Side-chain swaps in a minibinder against a DUF1573 domain-containing protein

A loop cysteine, set between a serine and a glutamate, is the most distinctive residue of the site considered here. The target is a DUF1573 domain-containing protein from Bacteroidota, and the binder is an 81-residue minibinder. All structures are computed, and each change in binding is a model's prediction about the interface rather than a measurement.

Target sequence: MNLLRTRYYVGCLLMCIGFSSCHSVSDQTKIVAKDNIDLGAFTIGDTANFTIPVVNPTDETLKILDIKGSCECITINTYPKELRPQQTGTINATYSSEFEGKFLGVLYKNVVIKLNKKPFIHSVRLKVDIK

Starting binder: SKKELAKRIFNEQREEVVAEFRESGDKKTVDELLKEVENIGDEDVYLYIEDGYFKIVIFIGKRAFLFPFNLESVKEIIEEQ

Backbone model:
């Protein structure tokens, strides 16, 4: 028996065991936002404003308790504090490449959204290319 | 408390934190981060399972740290439950 398969198999089996047919999709109903956003290319010292559209597809009001970036290079400017059922909103943020120092090439960052309901955390990955 | 949990995670996972700083272009040291941990509360630490990994998110200051761990590394974390 492969020990690595045993560790990962528990995750896969749990997704299958919970029902006779589907899926595990129940965890996907809390908030809808892009998982990945490509911000494009930057020269050191450039800034760019960007947005993350969000939707509450549920029948309950969701509260966005906090939003943080994975580095100081990301500033969260505004976001809706709550989304009523089916309501949409926009997270407005700024990326500044001045914090990358001497890095050249592709970097990945995260925007982490804290919610008042499960799954509590939604992470959006950002791609930047420093030239 | 979750503050003590965060201190333990950052201290035990120093190499992973350094790698996270390098990937994000951050020059901060783990010791500086541990000083910031004194200012967080239980509502700043989240523990959950996703994609077959145990994950911890810690909100500190202007940023958030997300760590995937195996269960052997996080035995003490489960005590919060």
């Amino acid at each position: 028996m492969n020990l690595l398969r045993t560790r990962y198999y528990v995750g896969c089996l749990l997704m299958c065991i919970g029902f006779s047919s589907c899926h595990s999709v129940s965890d996907q109903t809390k908030i809808v936002a892009k998982d990945n956003i490509d911000l494009g290319a930057f020269t050191i010292g450039d800034t760019a404003n960007f947005t993350i559209p969000v939707v509450n597809p549920t029948d309950e009001t969701l509260k966005i308790l906090d939003i943080k970036g994975s580095c100081e290079c990301i500033t969260i400017n505004t976001y809706p504090k709550e989304l009523r059922p089916q309501q949409t909103g926009t997270i407005n943020a700024t990326y500044s490449s001045e914090f990358e120092g001497k890095f050249l090439g592709v970097l990945y960052k995260n925007v982490v959204i804290k919610l008042n309901k499960k799954p509590f955390i939604h992470s959006v990955r950002l791609k930047v290319d420093i030239k | 408390s979750k503050k003590e949990l965060a201190k333990r995670i950052f201290n035990e996972q120093r190499e992973e934190v350094v790698a996270e700083f390098r990937e994000s272009g951050d020059k901060k040291t783990v010791d500086e981060l541990l000083k910031e941990v004194e200012n967080i509360g239980d509502e700043d630490v989240y523990l959950y399972i996703e994609d077959g990994y145990f994950k911890i998110v810690i909100f500190i200051g202007k940023r958030a740290f997300l760590f995937p761990f195996n269960l052997e590394s996080v035995k003490e974390i489960i005590e919060e439950q």

Every swap is made in the binder. Each round is compared with the working design, the best variant up to that point.

Round 1. F59->L shrinks an aromatic side chain in the binder's second strand, and K62->H replaces a loop lysine. The starting design has no reliable placement on the target, so neither old residue has known partners. The prediction is that the pair weakens binding. The variant also lacks a dependable pose, leaving the cause unknown, and both swaps are dropped.

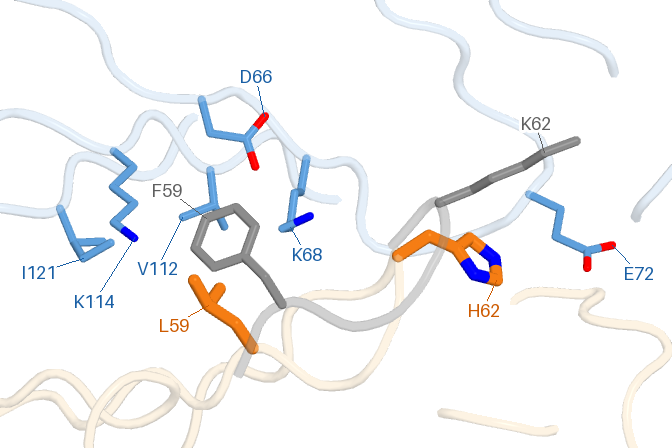
F59->L and K62->H near target D66, K68, E72, V112, K114 and I121, with old side chains gray, new ones orange and target residues blue. Here and below, any dashes link polar atoms that lie close in one sampled model; a bond that most other predictions lack is treated as absent in the text.

Round 2. Here E23->Q is examined, removing a negative charge from the second helix at a position with no assignable contacts. Predicted binding is essentially unaffected. The pose remains uncertain, and E23 stays.

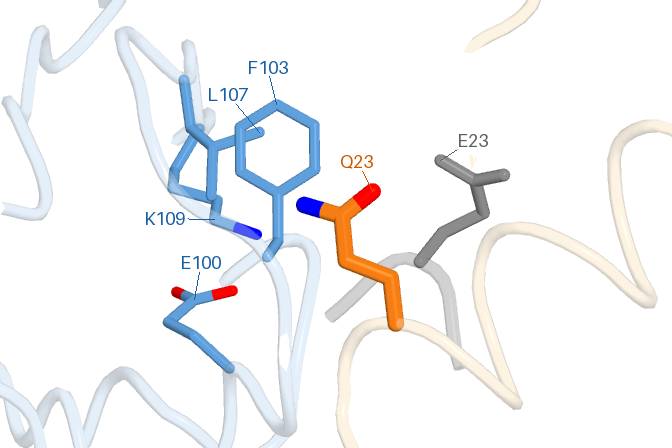
E23->Q with target E100, F103, L107 and K109.

Round 3. A64->Q puts a longer, polar side chain in the third strand, where the alanine has no established partner. The computed outcome is a loss of binding. No trustworthy interface emerges to explain it, and the swap is discarded.

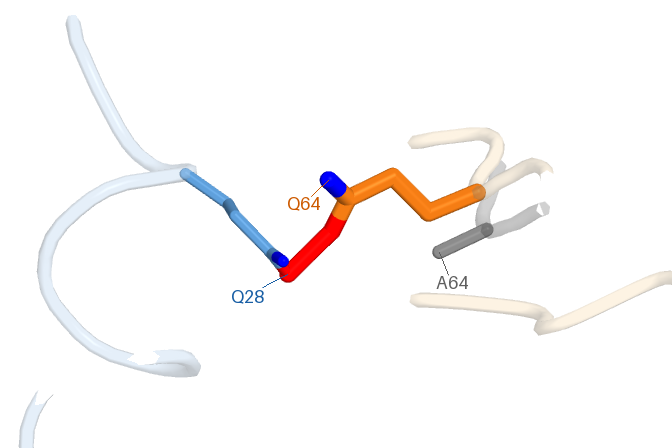
A64->Q with target Q28, the old binder laid onto the new pose.

Round 4. F59->Q and A64->F take an aromatic ring from the second strand and add one to the third, both at positions of undetermined contact. With these applied, modelled binding is reduced. The binder still has no settled placement, and the loss cannot be divided between the swaps. Neither is kept.

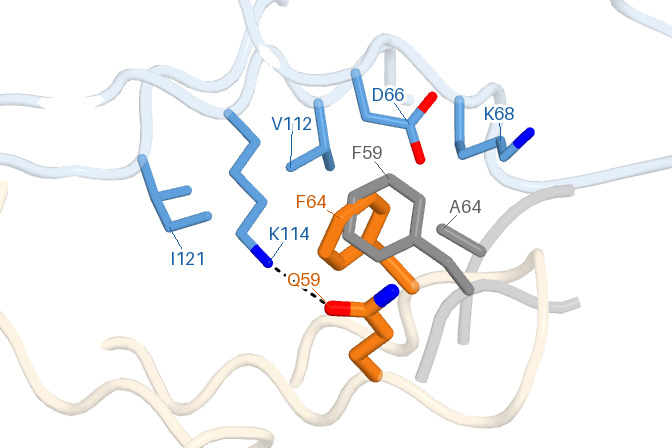
F59->Q and A64->F with target D66, K68, V112, K114 and I121.

Round 5. F59->N exchanges the second-strand ring, still without known partners, for a short, neutral amide. In terms of predicted binding, this is a step backward from the working design. The pose is too uncertain to suggest why, and F59 stays.

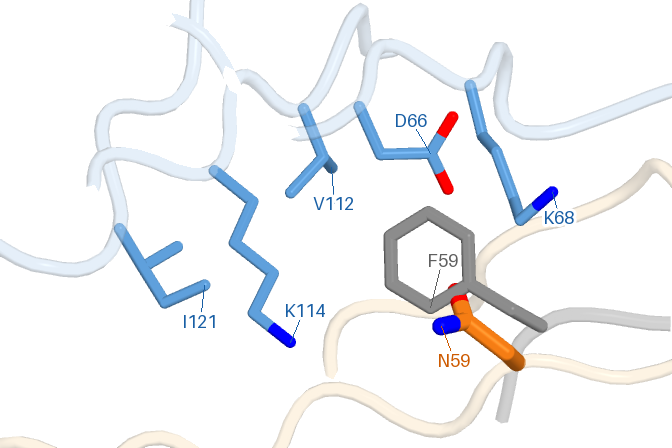
F59->N with target D66, K68, V112, K114 and I121.

Round 6. A64->Y replaces the third-strand methyl group, whose contacts remain undefined, with a phenol. Following this swap, the binder is expected to bind less tightly. Bulk may be unwelcome here, as round 3 also suggests, though no credible pose backs that inference. The alanine is retained.

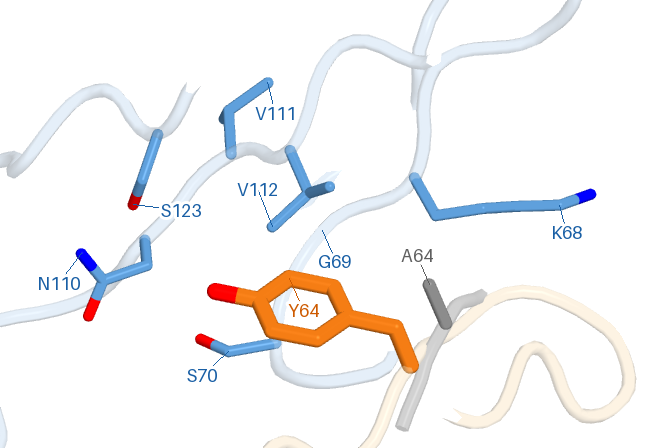
A64->Y with target K68, G69, S70, N110, V111, V112 and S123.

Round 7. Y46->F removes the hydroxyl from a first-strand tyrosine that has no identified partner. The prediction is that binding stays about the same. Without a reliable pose, this says little about the hydroxyl, and the starting sequence remains the working design.

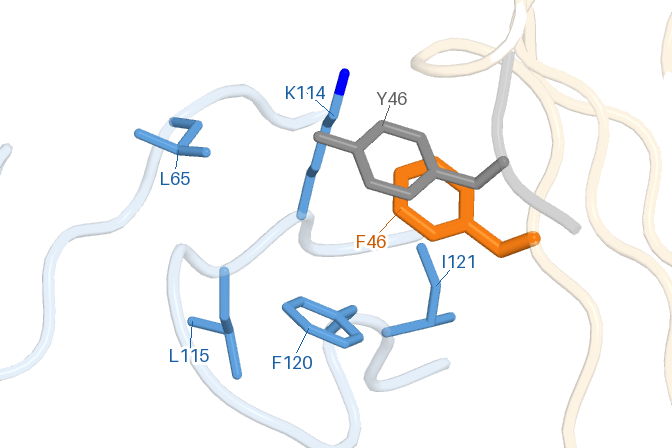
Y46->F with target L65, K114, L115, F120 and I121.

Round 8. Here F59->E is examined, putting a negative charge in place of the second-strand ring, for which no contacts can be assigned. Predicted binding is greatly enhanced, and a defined pose appears. E59 forms salt bridges with target K68 and K114, although it also lies near the like charge of target D66. Attraction to the lysines probably outweighs that repulsion, an advantage the neutral replacements would lack. This variant becomes the working design.

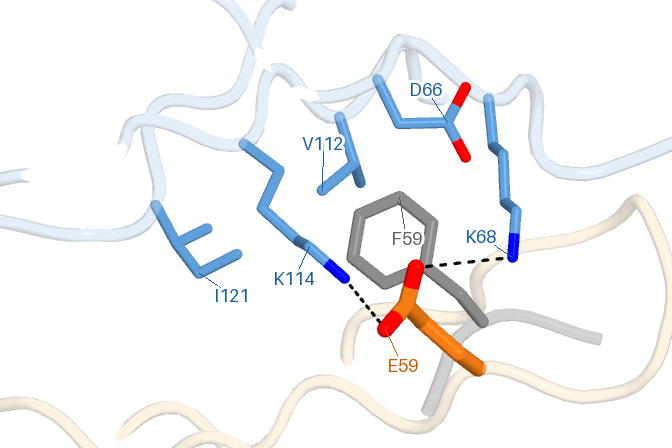
F59->E with target D66, K68, V112, K114 and I121.

Round 9. Y46->H alters a first-strand tyrosine that now hydrogen-bonds to target K114 and rests against K114, F120 and I121. The computed outcome is a large loss of binding. H46 touches only target I121. A polar imidazole may be a poor match for this largely greasy patch, although the contacts alone do not establish the cause. Y46 stays.

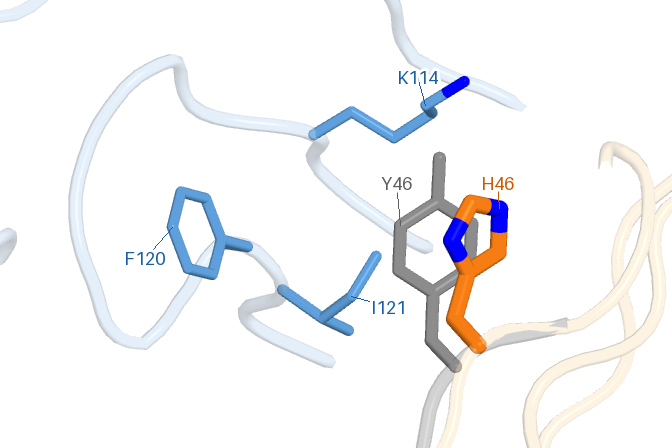
Y46->H with target K114, F120 and I121.

Round 10. E23->Q is tried again, now in the E59 background. In the second helix, E23 forms a salt bridge with target R125, lies against target Y108 and shares a backbone-to-backbone hydrogen bond with it. With the swap applied, modelled binding is maintained. The pose shifts, but Q23 keeps the Y108 contacts and hydrogen-bonds to R125, so a neutral polar partner seems sufficient for the arginine. The working design is unchanged.

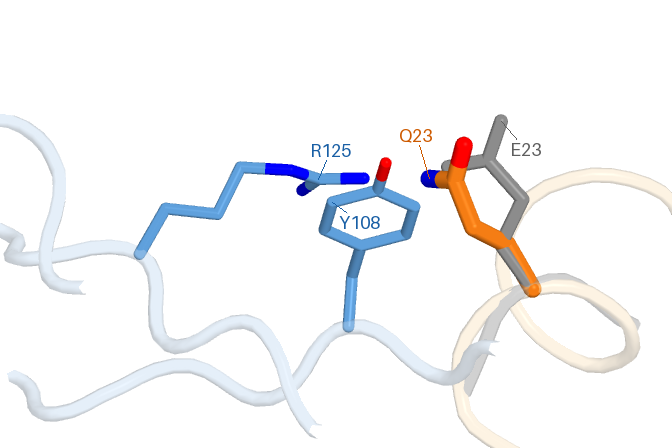
E23->Q with target Y108 and R125.

Round 11. E23->I and A64->L introduce branched hydrocarbons in the second helix and third strand. E23 engages target Y108 and R125, while A64 sits against target K68 and V112 and hydrogen-bonds to G69, backbone to backbone. In terms of predicted binding, the pair is a large step backward. I23 holds Y108 but loses R125, and L64 keeps the alanine's contacts while also reaching target K114. The lost salt bridge or crowding at position 64 could be responsible. Both swaps are dropped.

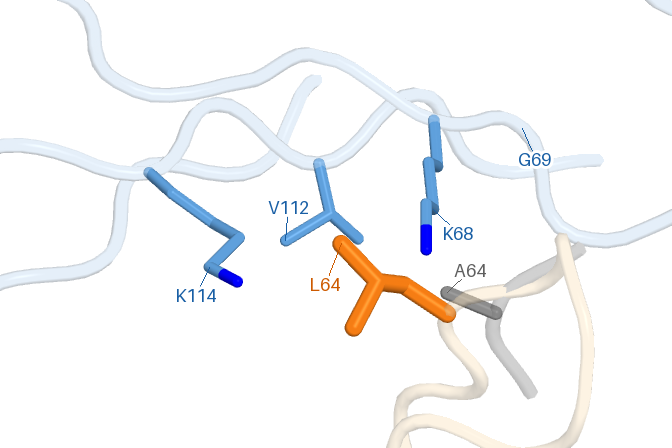
A64->L with target K68, G69, V112 and K114.

Round 12. S24->Y enlarges a second-helix residue whose contact is a backbone hydrogen bond with target K109. Following this swap, the binder is expected to bind far less tightly. Y24 keeps that bond, presses against target S70, K109 and N110, and hydrogen-bonds to N110. The pose also shifts, suggesting that the ring makes room for itself at the expense of the overall fit. S24 stays.

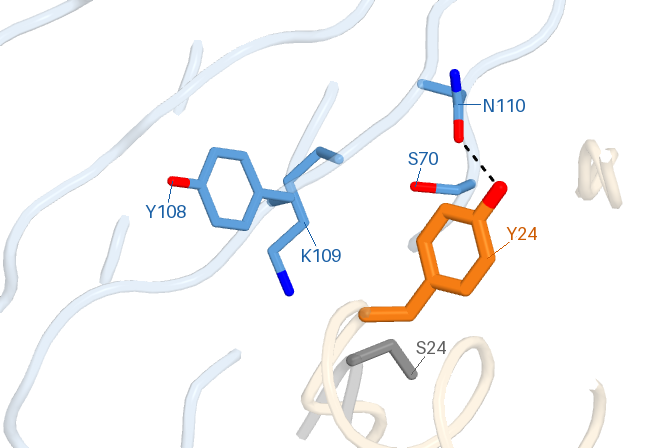
S24->Y with target S70, Y108, K109 and N110.

Round 13. Y46->V puts a small, branched side chain in the first strand, where the tyrosine contacts target K114, F120 and I121. The prediction is that binding is about unchanged. The pose shifts and V46 touches only I121, just as H46 did, so the missing contacts cannot by themselves explain round 9. A nonpolar side chain may simply suit I121 better than histidine does. The working design keeps Y46.

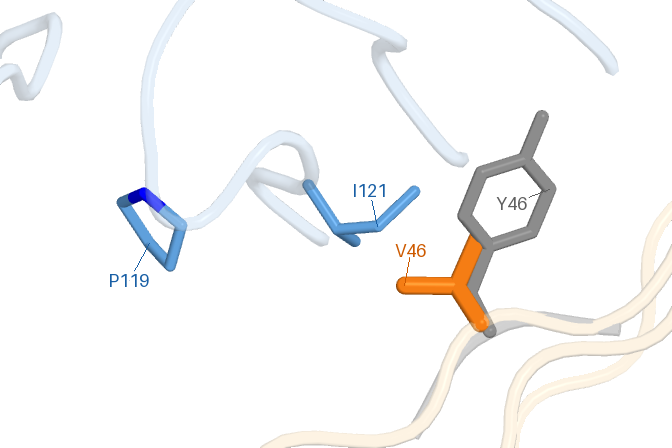
Y46->V with target P119 and I121, the old binder laid onto the new pose.

Round 14. Here E23->Y is examined, placing an aromatic ring where the helical glutamate holds target Y108 and R125. Predicted binding is sharply diminished. Y23 only grazes target L107, Y108 and K109, and both the salt bridge and the backbone hydrogen bond are gone. Taken with the glutamine and isoleucine variants, this suggests a need for a slender polar side chain that can reach R125. The swap is discarded.

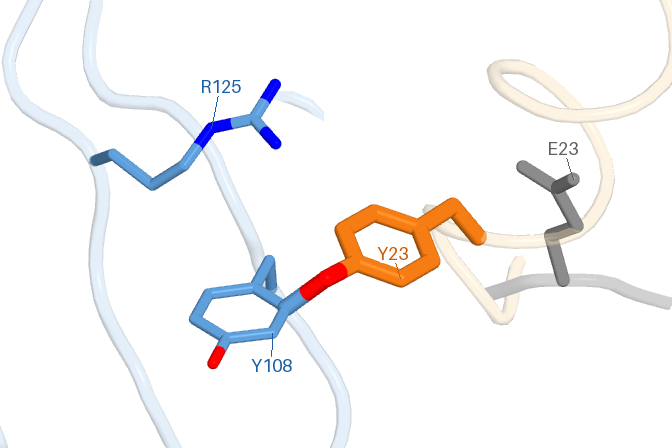
E23->Y with target Y108 and R125.

Round 15. E20->D shortens a second-helix acid that forms a salt bridge with target R125, and L66->Y enlarges a third-strand residue that lightly brushes target N110 and S123. The computed outcome is a loss of binding. The pose shifts, with Y66 settling against N110 and S123 and D20 making no lasting contact. Aspartate may be too short to reach the arginine, but the tyrosine could also contribute to the loss. Neither swap is carried forward.

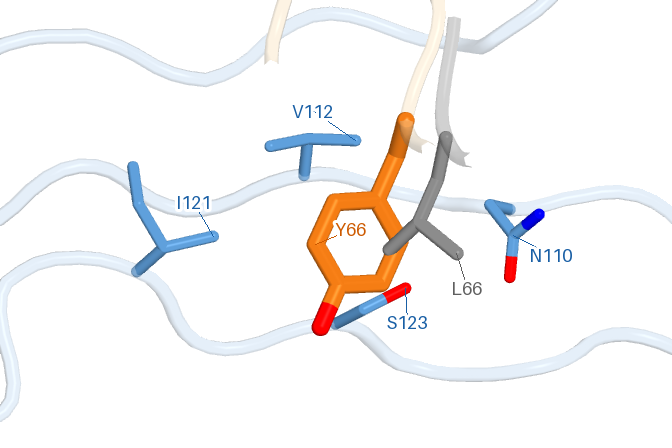
L66->Y with target N110, V112, I121 and S123.

Round 16. E16->D shortens a second-helix acid with no persistent target contact. E59->F restores the original ring in the second strand, where the glutamate pairs with target K68 and K114 near D66. With both applied, modelled binding is enhanced, and this becomes the working design. D16 likewise has no stable contact, while F59 lies against target K68, V112, K114 and I121. In the shifted pose, binder R63 gains a hydrogen bond to the backbone of target S70, and binder G61 and A64 lose contacts with target K68. The ring plausibly covers the hydrophobic residues and lysine stems while avoiding repulsion from D66. However, the starting design also has F59, so the ring alone cannot account for the result.

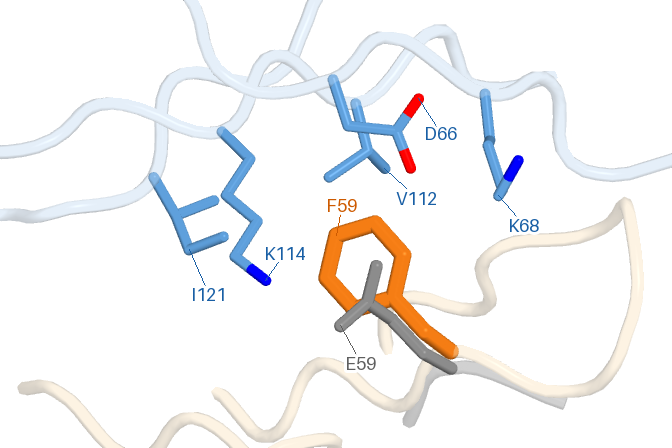
E59->F with target D66, K68, V112, K114 and I121.

Round 17. R63->I replaces a third-strand arginine that hydrogen-bonds to the backbone of target S70 and rests against S70 and C71. In terms of predicted binding, this is a large step backward. I63 touches target S70, C71 and E72, but its side chain cannot donate a hydrogen bond. The pose shifts and binder V57 meets target V112, while binder E20 and E23 lose their salt bridges to target R125, and E23 its backbone bond to Y108. The arginine probably helps hold an orientation on which the helix contacts depend, and it is retained.

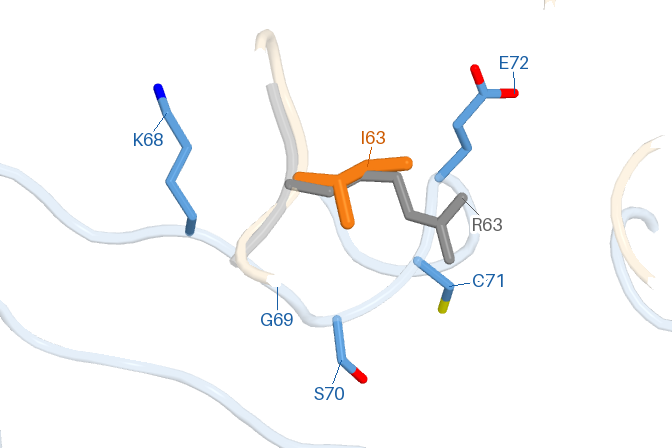
R63->I with target K68, G69, S70, C71 and E72.

The best design overall is that of round 16, with a confidently modelled interface and far better predicted binding than the start.

Final binder: SKKELAKRIFNEQREDVVAEFRESGDKKTVDELLKEVENIGDEDVYLYIEDGYFKIVIFIGKRAFLFPFNLESVKEIIEEQ

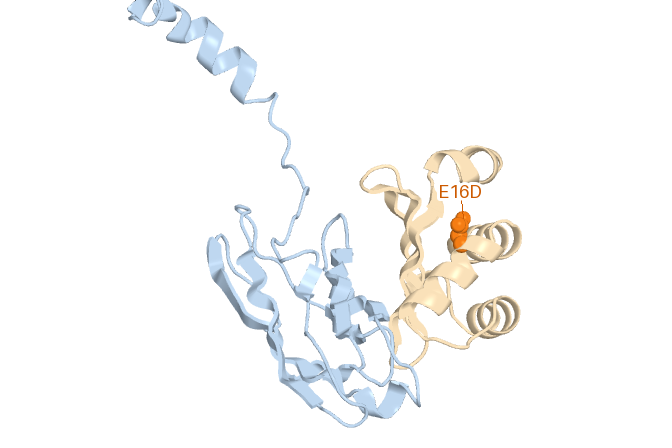
The whole final complex, with the target pale blue, the binder pale orange and side chains that differ from the start as orange spheres.

Because position 59 returns to phenylalanine, the only net change is E16->D. The contacts do not explain why a residue with no steady hold on the target should matter so much, and the gain may partly reflect the model's sensitivity to small sequence changes.

On the binder's strands, the predictions favor nonpolar cover for target V112, F120, I121 and the lysine stems. F59 and Y46 supply it, with Y48 and V57 also resting on I121. Position 46 tolerates valine, and position 59 can instead use glutamate to pair with target K68 and K114. Along the target's G69 to C71 stretch, they favor a small A64, whose backbone bonds to G69, and the hydrogen-bond donor R63.

On the binder's second helix, the predictions favor long polar side chains facing target R125: glutamate at 20, and glutamate or glutamine at 23. Backbone hydrogen bonds from E23 and a small S24 engage target Y108 and K109. The predictions argue against histidine at 46, isoleucine at 63, tyrosine at 23 or 24 and, less certainly, larger side chains at 64 or leucine and neutral amides at 59. Added contacts appear to be of little value when they come at the cost of these polar anchors or of the overall fit.